Editing a nanobody against archaeal ribonuclease P protein component 4

This site on archaeal ribonuclease P protein component 4 posed a problem of mixed chemistry. A binder had to cover aromatic and aliphatic side chains spread over helices, strands and loops, while accommodating the basic and acidic residues among them. All structures and binding outcomes described here were computed, and none was measured.

Target sequence: MPKLARKQQKNLIQNIAVQRMQRLFELAKAEFPENPERSRRYVQLIRNISMRNRISIPRDIKSRICKHCYAFLVPGSNARYRLKNGYLVISCEQCGKEMRYPYKKLK

Starting nanobody: QVQLQESGGGLVQPGGSLRLSCAASGTSLKYKELGWYRQAPGKERELVASINRSDLPVYAESVEGRFTISRDNVKNTLYLQMNSLKPEDTAMYYCRDFDDESWGQGTQVTVSS

This is the structural model for those sequences.
Amino acid sequence: MPKLARKQQKNLIQNIAVQRMQRLFELAKAEFPENPERSRRYVQLIRNISMRNRISIPRDIKSRICKHCYAFLVPGSNARYRLKNGYLVISCEQCGKEMRYPYKKLK
Amino acid sequence: QVQLQESGGGLVQPGGSLRLSCAASGTSLKYKELGWYRQAPGKERELVASINRSDLPVYAESVEGRFTISRDNVKNTLYLQMNSLKPEDTAMYYCRDFDDESWGQGTQVTVSS
Repeated sequence: MPKLARKQQKNLIQNIAVQRMQRLFELAKAEFPENPERSRRYVQLIRNISMRNRISIPRDIKSRICKHCYAFLVPGSNARYRLKNGYLVISCEQCGKEMRYPYKKLK
Repeated sequence: QVQLQESGGGLVQPGGSLRLSCAASGTSLKYKELGWYRQAPGKERELVASINRSDLPVYAESVEGRFTISRDNVKNTLYLQMNSLKPEDTAMYYCRDFDDESWGQGTQVTVSS
């Protein structure tokens, strides 16, 4: 019973952490048009939850955060998202750097 | 049963615009991964644009800056706004739900002088 109860508790903690990151992500999206600095603050909170709980940021959220300057990325506003040579290429207009992730939905 | 129905295709001059719609029934499109594909005669079906669960769009390099994918959760509809159309955009366009691996029937877009 201790091993099973620990696994159930760990799954609950992870689920709560992911839900909190999702909520902060929605707030970052909502605040960006008028308050981009608040969106940046929400991104920092997402990163803090990830580090404190030792849980990876969900990939869908991670691709909306510049890994170099931590800006919240909005396609068509401060970032460009395009497919090139099997990769998702993200150009951050805030710091001018690119990120590349493998992209598997090409077929 | 999930069903996807595309509409909005047609004949348009180069430089023109069209807005494709993909209406879903039997499921909610909210939080789904969705995409638009196209297939020109004699060519393989290719991904044009996709949108992830968090509304992040990704575009083929050939359409980036001209096309916009979006989702309307109230109307349960996926859109593709196509601007600055070129003859090479001529194709049958298909909507896809990646989570259910469902396809629509397609809508024809023809760009000609």

Numbering runs sequentially along each chain and follows no antibody scheme. Each trial was made from the parent sequence, meaning the best design up to that point.

1. E33W replaced a CDR1 glutamate that formed a salt bridge with target Lys105 but lay near the like charge of Asp60. Predicted binding deteriorated versus the parent sequence. The variant could not be placed reliably, perhaps because the indole was too bulky for this spot.

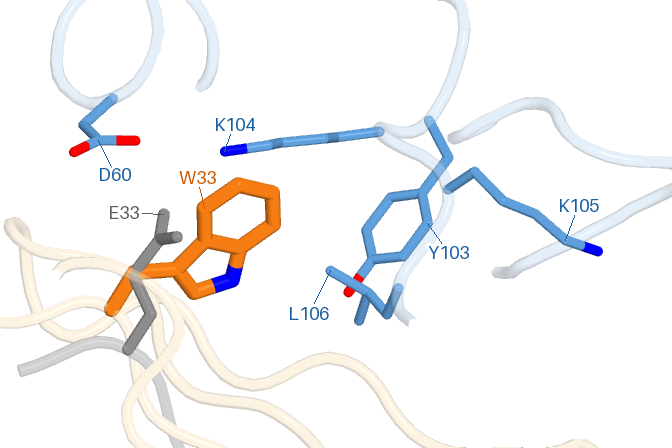
E33W is shown near target Asp60, Tyr103 and Lys105, with the old side chain gray, the new one orange and target residues blue. Dashes in these pictures mark polar contacts in a single prediction; some don't hold up in repeat predictions, and the text doesn't count them.

2. S50Q lengthened a CDR2 serine that hydrogen-bonded to target Tyr103. Modelled binding by the variant trailed that of the parent sequence. No dependable pose emerged. Glutamine can also form hydrogen bonds, but its longer reach may have overshot a partner suited to serine.

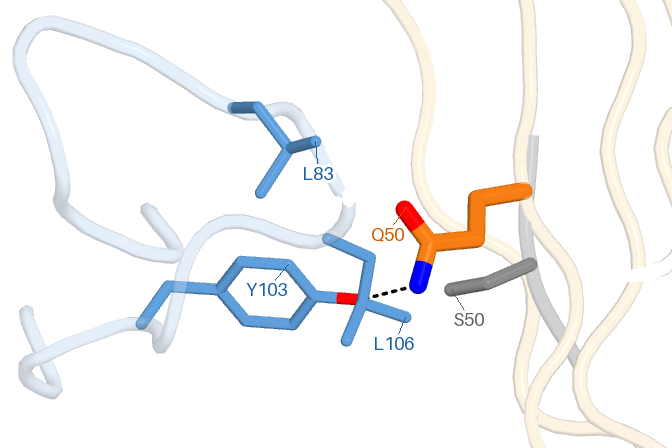
S50Q is shown with target Leu83, Tyr103 and Leu106.

3. S50H and R96Y changed the same serine and a CDR3 arginine that hydrogen-bonded to the backbone of target Lys107. The pair seemed to hurt predicted binding. The pose was uncertain, and although either ring could have disrupted a hydrogen bond, their effects could not be separated.

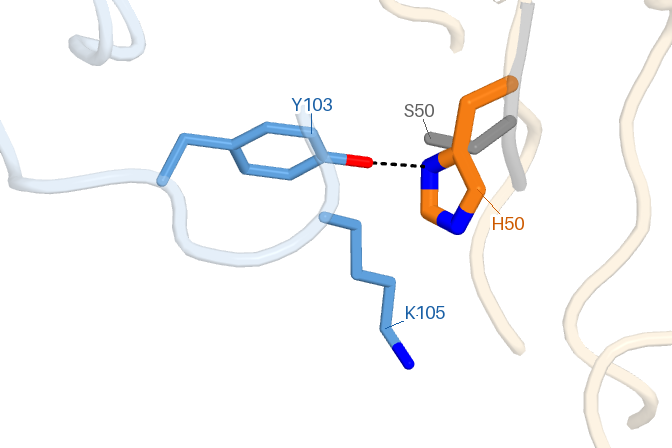
S50H is shown with target Tyr103 and Lys105.

4. P57R replaced a CDR2 proline resting against target Pro75. Predicted binding improved greatly over the parent sequence, and the edit was kept. The arginine itself found no lasting partner. Elsewhere, binder Glu33 switched its salt bridge from target Lys105 to Lys104, and binder Ser50 packed against target Tyr103. Framework Tyr37 traded hydrogen bonds to the target backbone at Lys105 and Lys107 for packing on Leu106. Removing proline's backbone constraint may have let the nanobody settle differently.

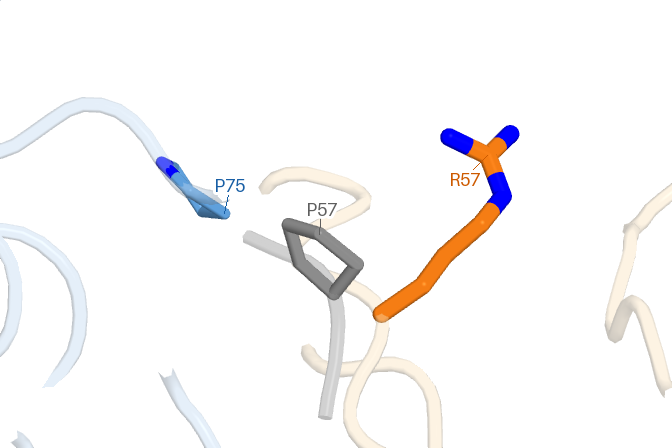
P57R is shown with target Pro75.

5. S54Y enlarged a CDR2 serine that only grazed target Phe25, Lys29 and Asp60. Computed binding by the variant surpassed that of the parent sequence, and the edit was carried forward. The tyrosine lay against target Phe25, Glu26 and Asp60, while binder Glu61 lost a salt bridge to target Arg80. Covering more of the helical surface probably helped in this background.

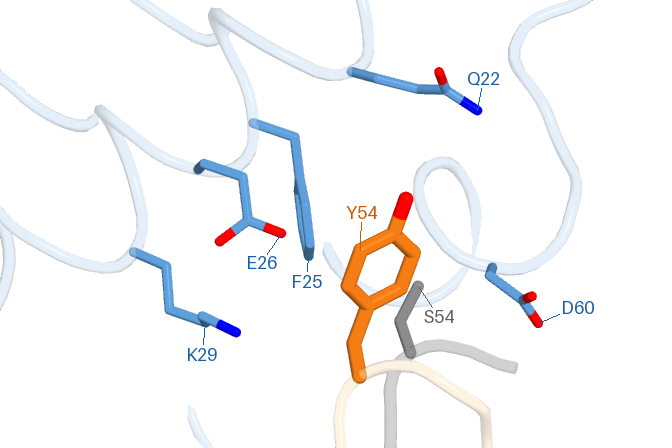
S54Y is shown with target Phe25, Glu26, Lys29 and Asp60.

6. L56A shortened a CDR2 leucine nestled against target Arg64, Pro75 and Tyr81, while F98Y altered a CDR3 residue with no persistent contact. Together they seemed to hurt predicted binding badly. No reliable pose was found. Lost leucine packing was the simplest explanation, though the added hydroxyl could not be excluded.

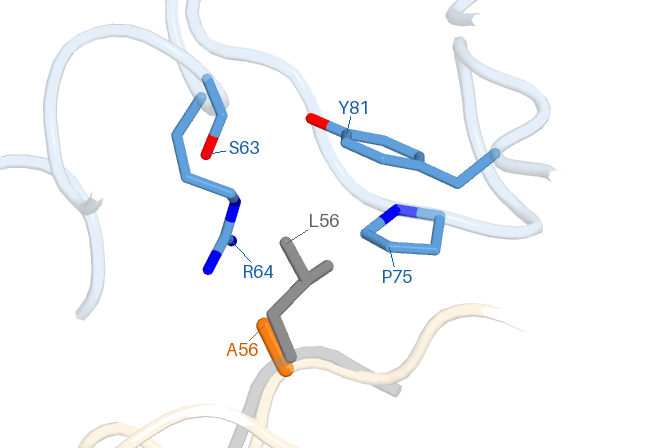
L56A, laid onto the earlier design's pose, is shown with target Arg64, Pro75 and Tyr81.

7. E33L removed the CDR1 glutamate, which now paired with target Arg59 and hydrogen-bonded to Tyr103, still close to Asp60. Modelled binding deteriorated sharply versus the parent sequence. The variant had no well-defined pose. Leucine could make neither polar interaction, and in this background relief of the repulsion apparently did not compensate.

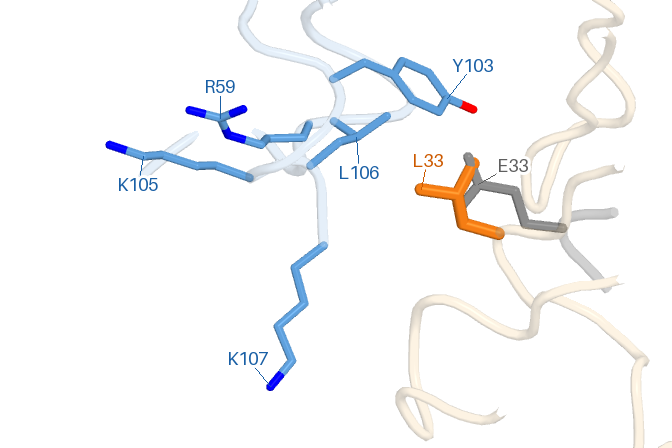
E33L is shown with target Arg59, Tyr103 and Lys105.

8. R53Y replaced a CDR2 arginine lying against target Asp60. Predicted binding by the variant trailed that of the parent sequence. The tyrosine touched and hydrogen-bonded to Asp60, and binder Tyr54 exchanged its packing there for a hydrogen bond to the backbone. Binder Leu47 reached target Lys104, but binder Asn52 and Leu56 lost packing on target Asp60 and Arg64, respectively. The gains may not have repaid the loss of positive charge beside a carboxylate.

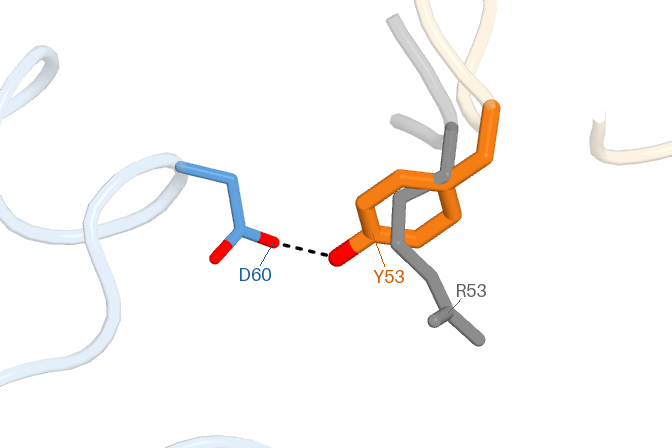
R53Y is shown with target Asp60.

9. S50H, this time alone, replaced the serine that both touched and hydrogen-bonded to target Tyr103. The edit seemed to hurt computed binding severely. The complex could not be modelled with confidence. As with glutamine, the likely difficulty was too little room for a larger side chain.

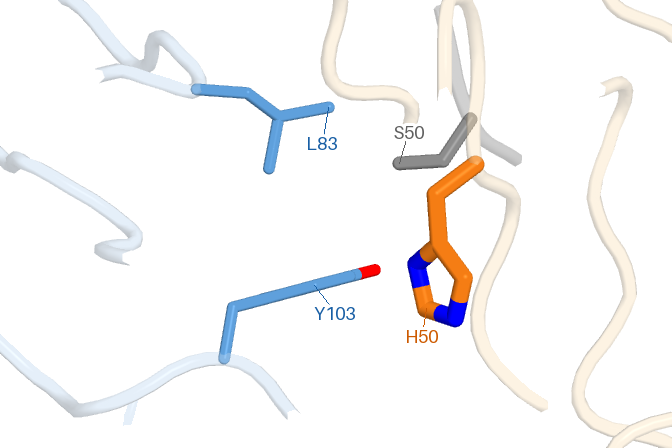
S50H is shown with target Leu83 and Tyr103.

10. V58A trimmed a CDR2 valine that contacted target Tyr81, Arg82, Leu83 and Leu88, and E101D shortened a CDR3 residue without a stable partner. Predicted binding improved over the parent sequence, and both edits were kept. The alanine retained target Tyr81 and Leu83, the aspartate stayed unengaged, and binder Glu33 gained packing on target Tyr103. A smaller side chain may have fitted the strands more easily, but neither edit was tested alone.

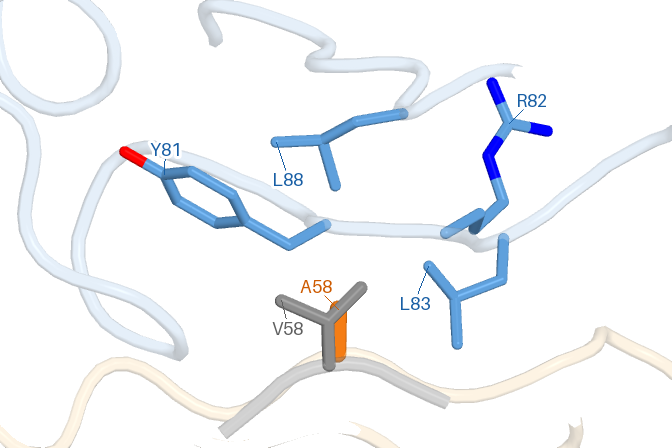
V58A is shown with target Tyr81, Arg82, Leu83 and Leu88.

11. N52K changed a CDR2 asparagine that brushed target Asp60 and Ser63, and F98L changed the CDR3 phenylalanine, by then against target Lys104. Modelled binding by the variant fell far behind that of the parent sequence. The new lysine only skimmed target Asp60, Ser63, Leu88 and Tyr103. The leucine contacted target Tyr103 and Lys104, with a backbone hydrogen bond to the latter. Binder Glu33 lost its packing on target Tyr103, as did binder Tyr54 on target Glu26. A lysine confined without a salt bridge could have been costly, although its share was not isolated.

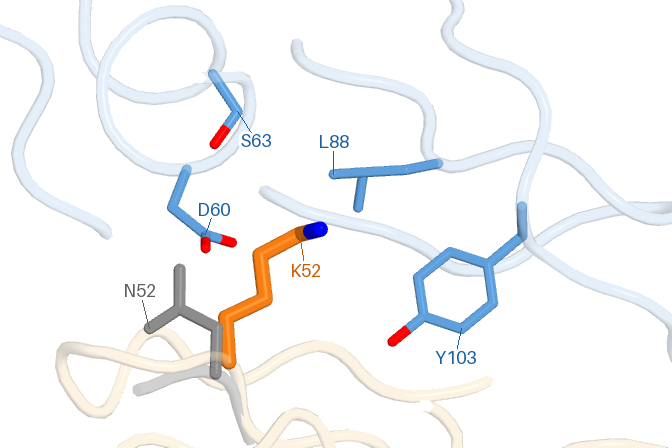
N52K is shown with target Asp60, Ser63, Leu88 and Tyr103.

12. E33S removed the glutamate then bridging target Arg59 and Lys104 and bonding to Tyr103, while A58S added a hydroxyl against target Tyr81 and Leu83. The combination seemed very harmful to predicted binding. No trustworthy pose resulted. Lost glutamate contacts, a polar group on a largely nonpolar patch, or both may have been responsible.

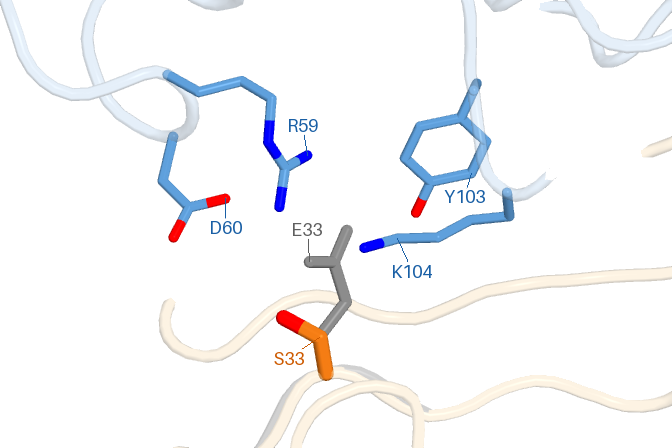
E33S, laid onto the earlier design's pose, is shown with target Arg59, Asp60, Tyr103 and Lys104.

13. S50D put a charge in place of the serine beside target Tyr103, and Y59F altered a CDR2 tyrosine whose backbone hydrogen-bonded to that of target Leu83. Computed binding deteriorated steeply versus the parent sequence. The pose was unresolved. Since phenylalanine could preserve a backbone bond, burial of the aspartate was the likelier, though unproven, cause.

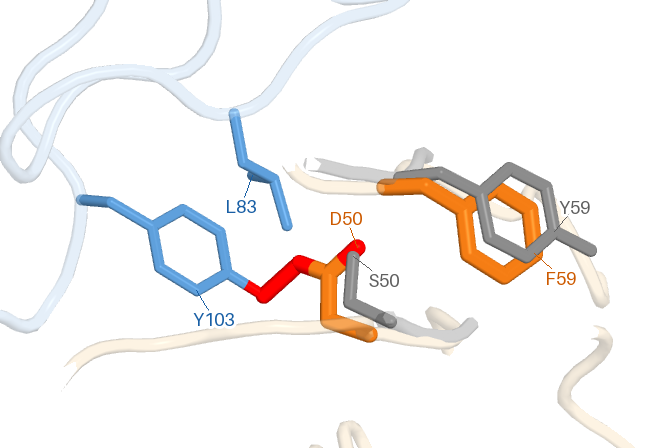
S50D and Y59F are shown with target Leu83 and Tyr103.

14. Y31S, E33L, N52D and D99N came together. Binder Tyr31 in CDR1 and Asp99 in CDR3 had no regular partners. Binder Glu33 engaged target Arg59, Tyr103 and Lys104 near Asp60, and binder Asn52 lightly touched target Asp60 and Ser63. Predicted binding by the variant surpassed that of the parent sequence, and all four edits were kept. On the binder, Leu33 packed against target Tyr103, Asp52 against target Asp60, and Ala58 newly against target Arg82. The new asparagine grazed target Lys104, while the serine remained free. Because E33L alone had fared badly, its effect evidently depended on the surrounding sequence. The contacts, which put two aspartates together, did not explain the gain.

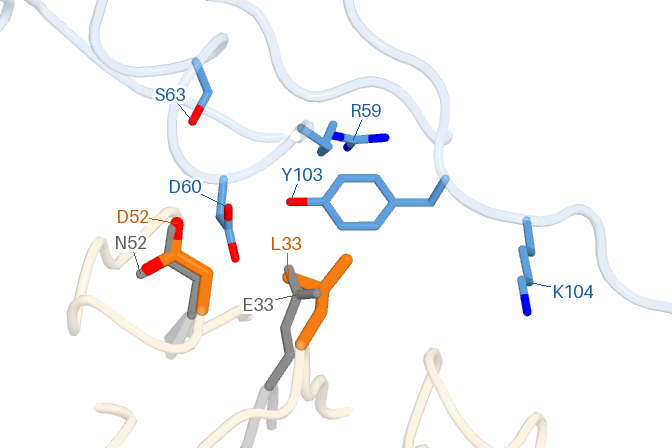
E33L and N52D are shown with target Arg59, Asp60, Ser63, Tyr103 and Lys104.

15. R53L replaced the CDR2 arginine that still rested on target Asp60. The edit seemed to hurt modelled binding greatly. Leucine kept that contact, although binder Tyr54 lost its packing on target Glu26. Together with R53Y, this suggested that the positive charge mattered more than packing alone.

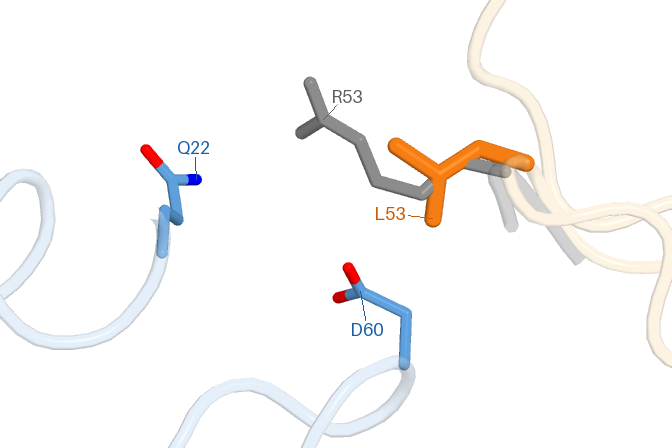
R53L is shown with target Gln22 and Asp60.

16. Y54S restored serine in place of the tyrosine covering target Phe25, Glu26 and Asp60. Predicted binding held about steady versus the parent sequence, which was retained. The serine touched target Phe25 and hydrogen-bonded to Arg64, while binder Arg53 gained a salt bridge with target Asp60. These polar interactions plausibly offset the missing ring.

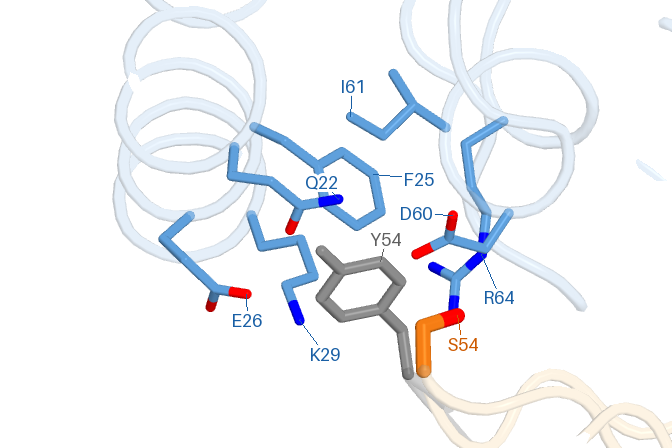
Y54S is shown with target Phe25, Glu26, Asp60 and Arg64.

The best design overall came from trial 14 and carried Y31S, E33L, N52D, S54Y, P57R, V58A, D99N and E101D. Its interface was modelled confidently, and its predicted binding was far better than that of the start.

Final sequence: QVQLQESGGGLVQPGGSLRLSCAASGTSLKSKLLGWYRQAPGKERELVASIDRYDLRAYAESVEGRFTISRDNVKNTLYLQMNSLKPEDTAMYYCRDFNDDSWGQGTQVTVSS

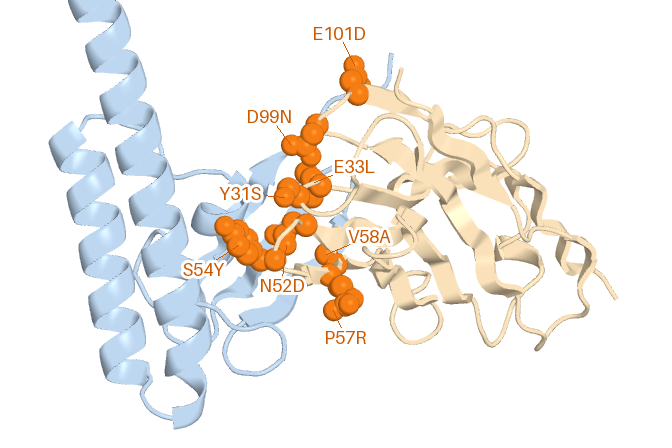
The whole final complex is shown with the target pale blue, the binder pale orange and side chains that differ from the start as orange spheres.

The predictions favored an interface centered on CDR2. Binder Ser50 offered a small hydroxyl side chain to target Tyr103, which was also flanked by the binder's nonpolar Leu33, Leu47 and Phe98. Binder Leu56 supplied aliphatic packing against target Arg64, Pro75 and Tyr81. The small binder Ala58 lay along the target strand, and binder Tyr59 paired its backbone with that of target Leu83. Near the helices, the models preferred a positive residue at binder position 53 beside target Asp60, while position 54 ultimately accepted tyrosine or serine. At the target's tail, binder Arg96 and Phe98 hydrogen-bonded to Lys104, and the nanobody's framework Tyr37, Arg45 and Trp103 covered target Leu106.

Within the binder, the predictions also favored arginine over proline at 57, apparently for indirect reasons. They argued against larger or charged residues at 50, neutral replacements at 53, and changing Glu33 in isolation. Alanine at 56, lysine at 52 and serine at 58 were disfavored more tentatively, since each was tried only alongside another edit.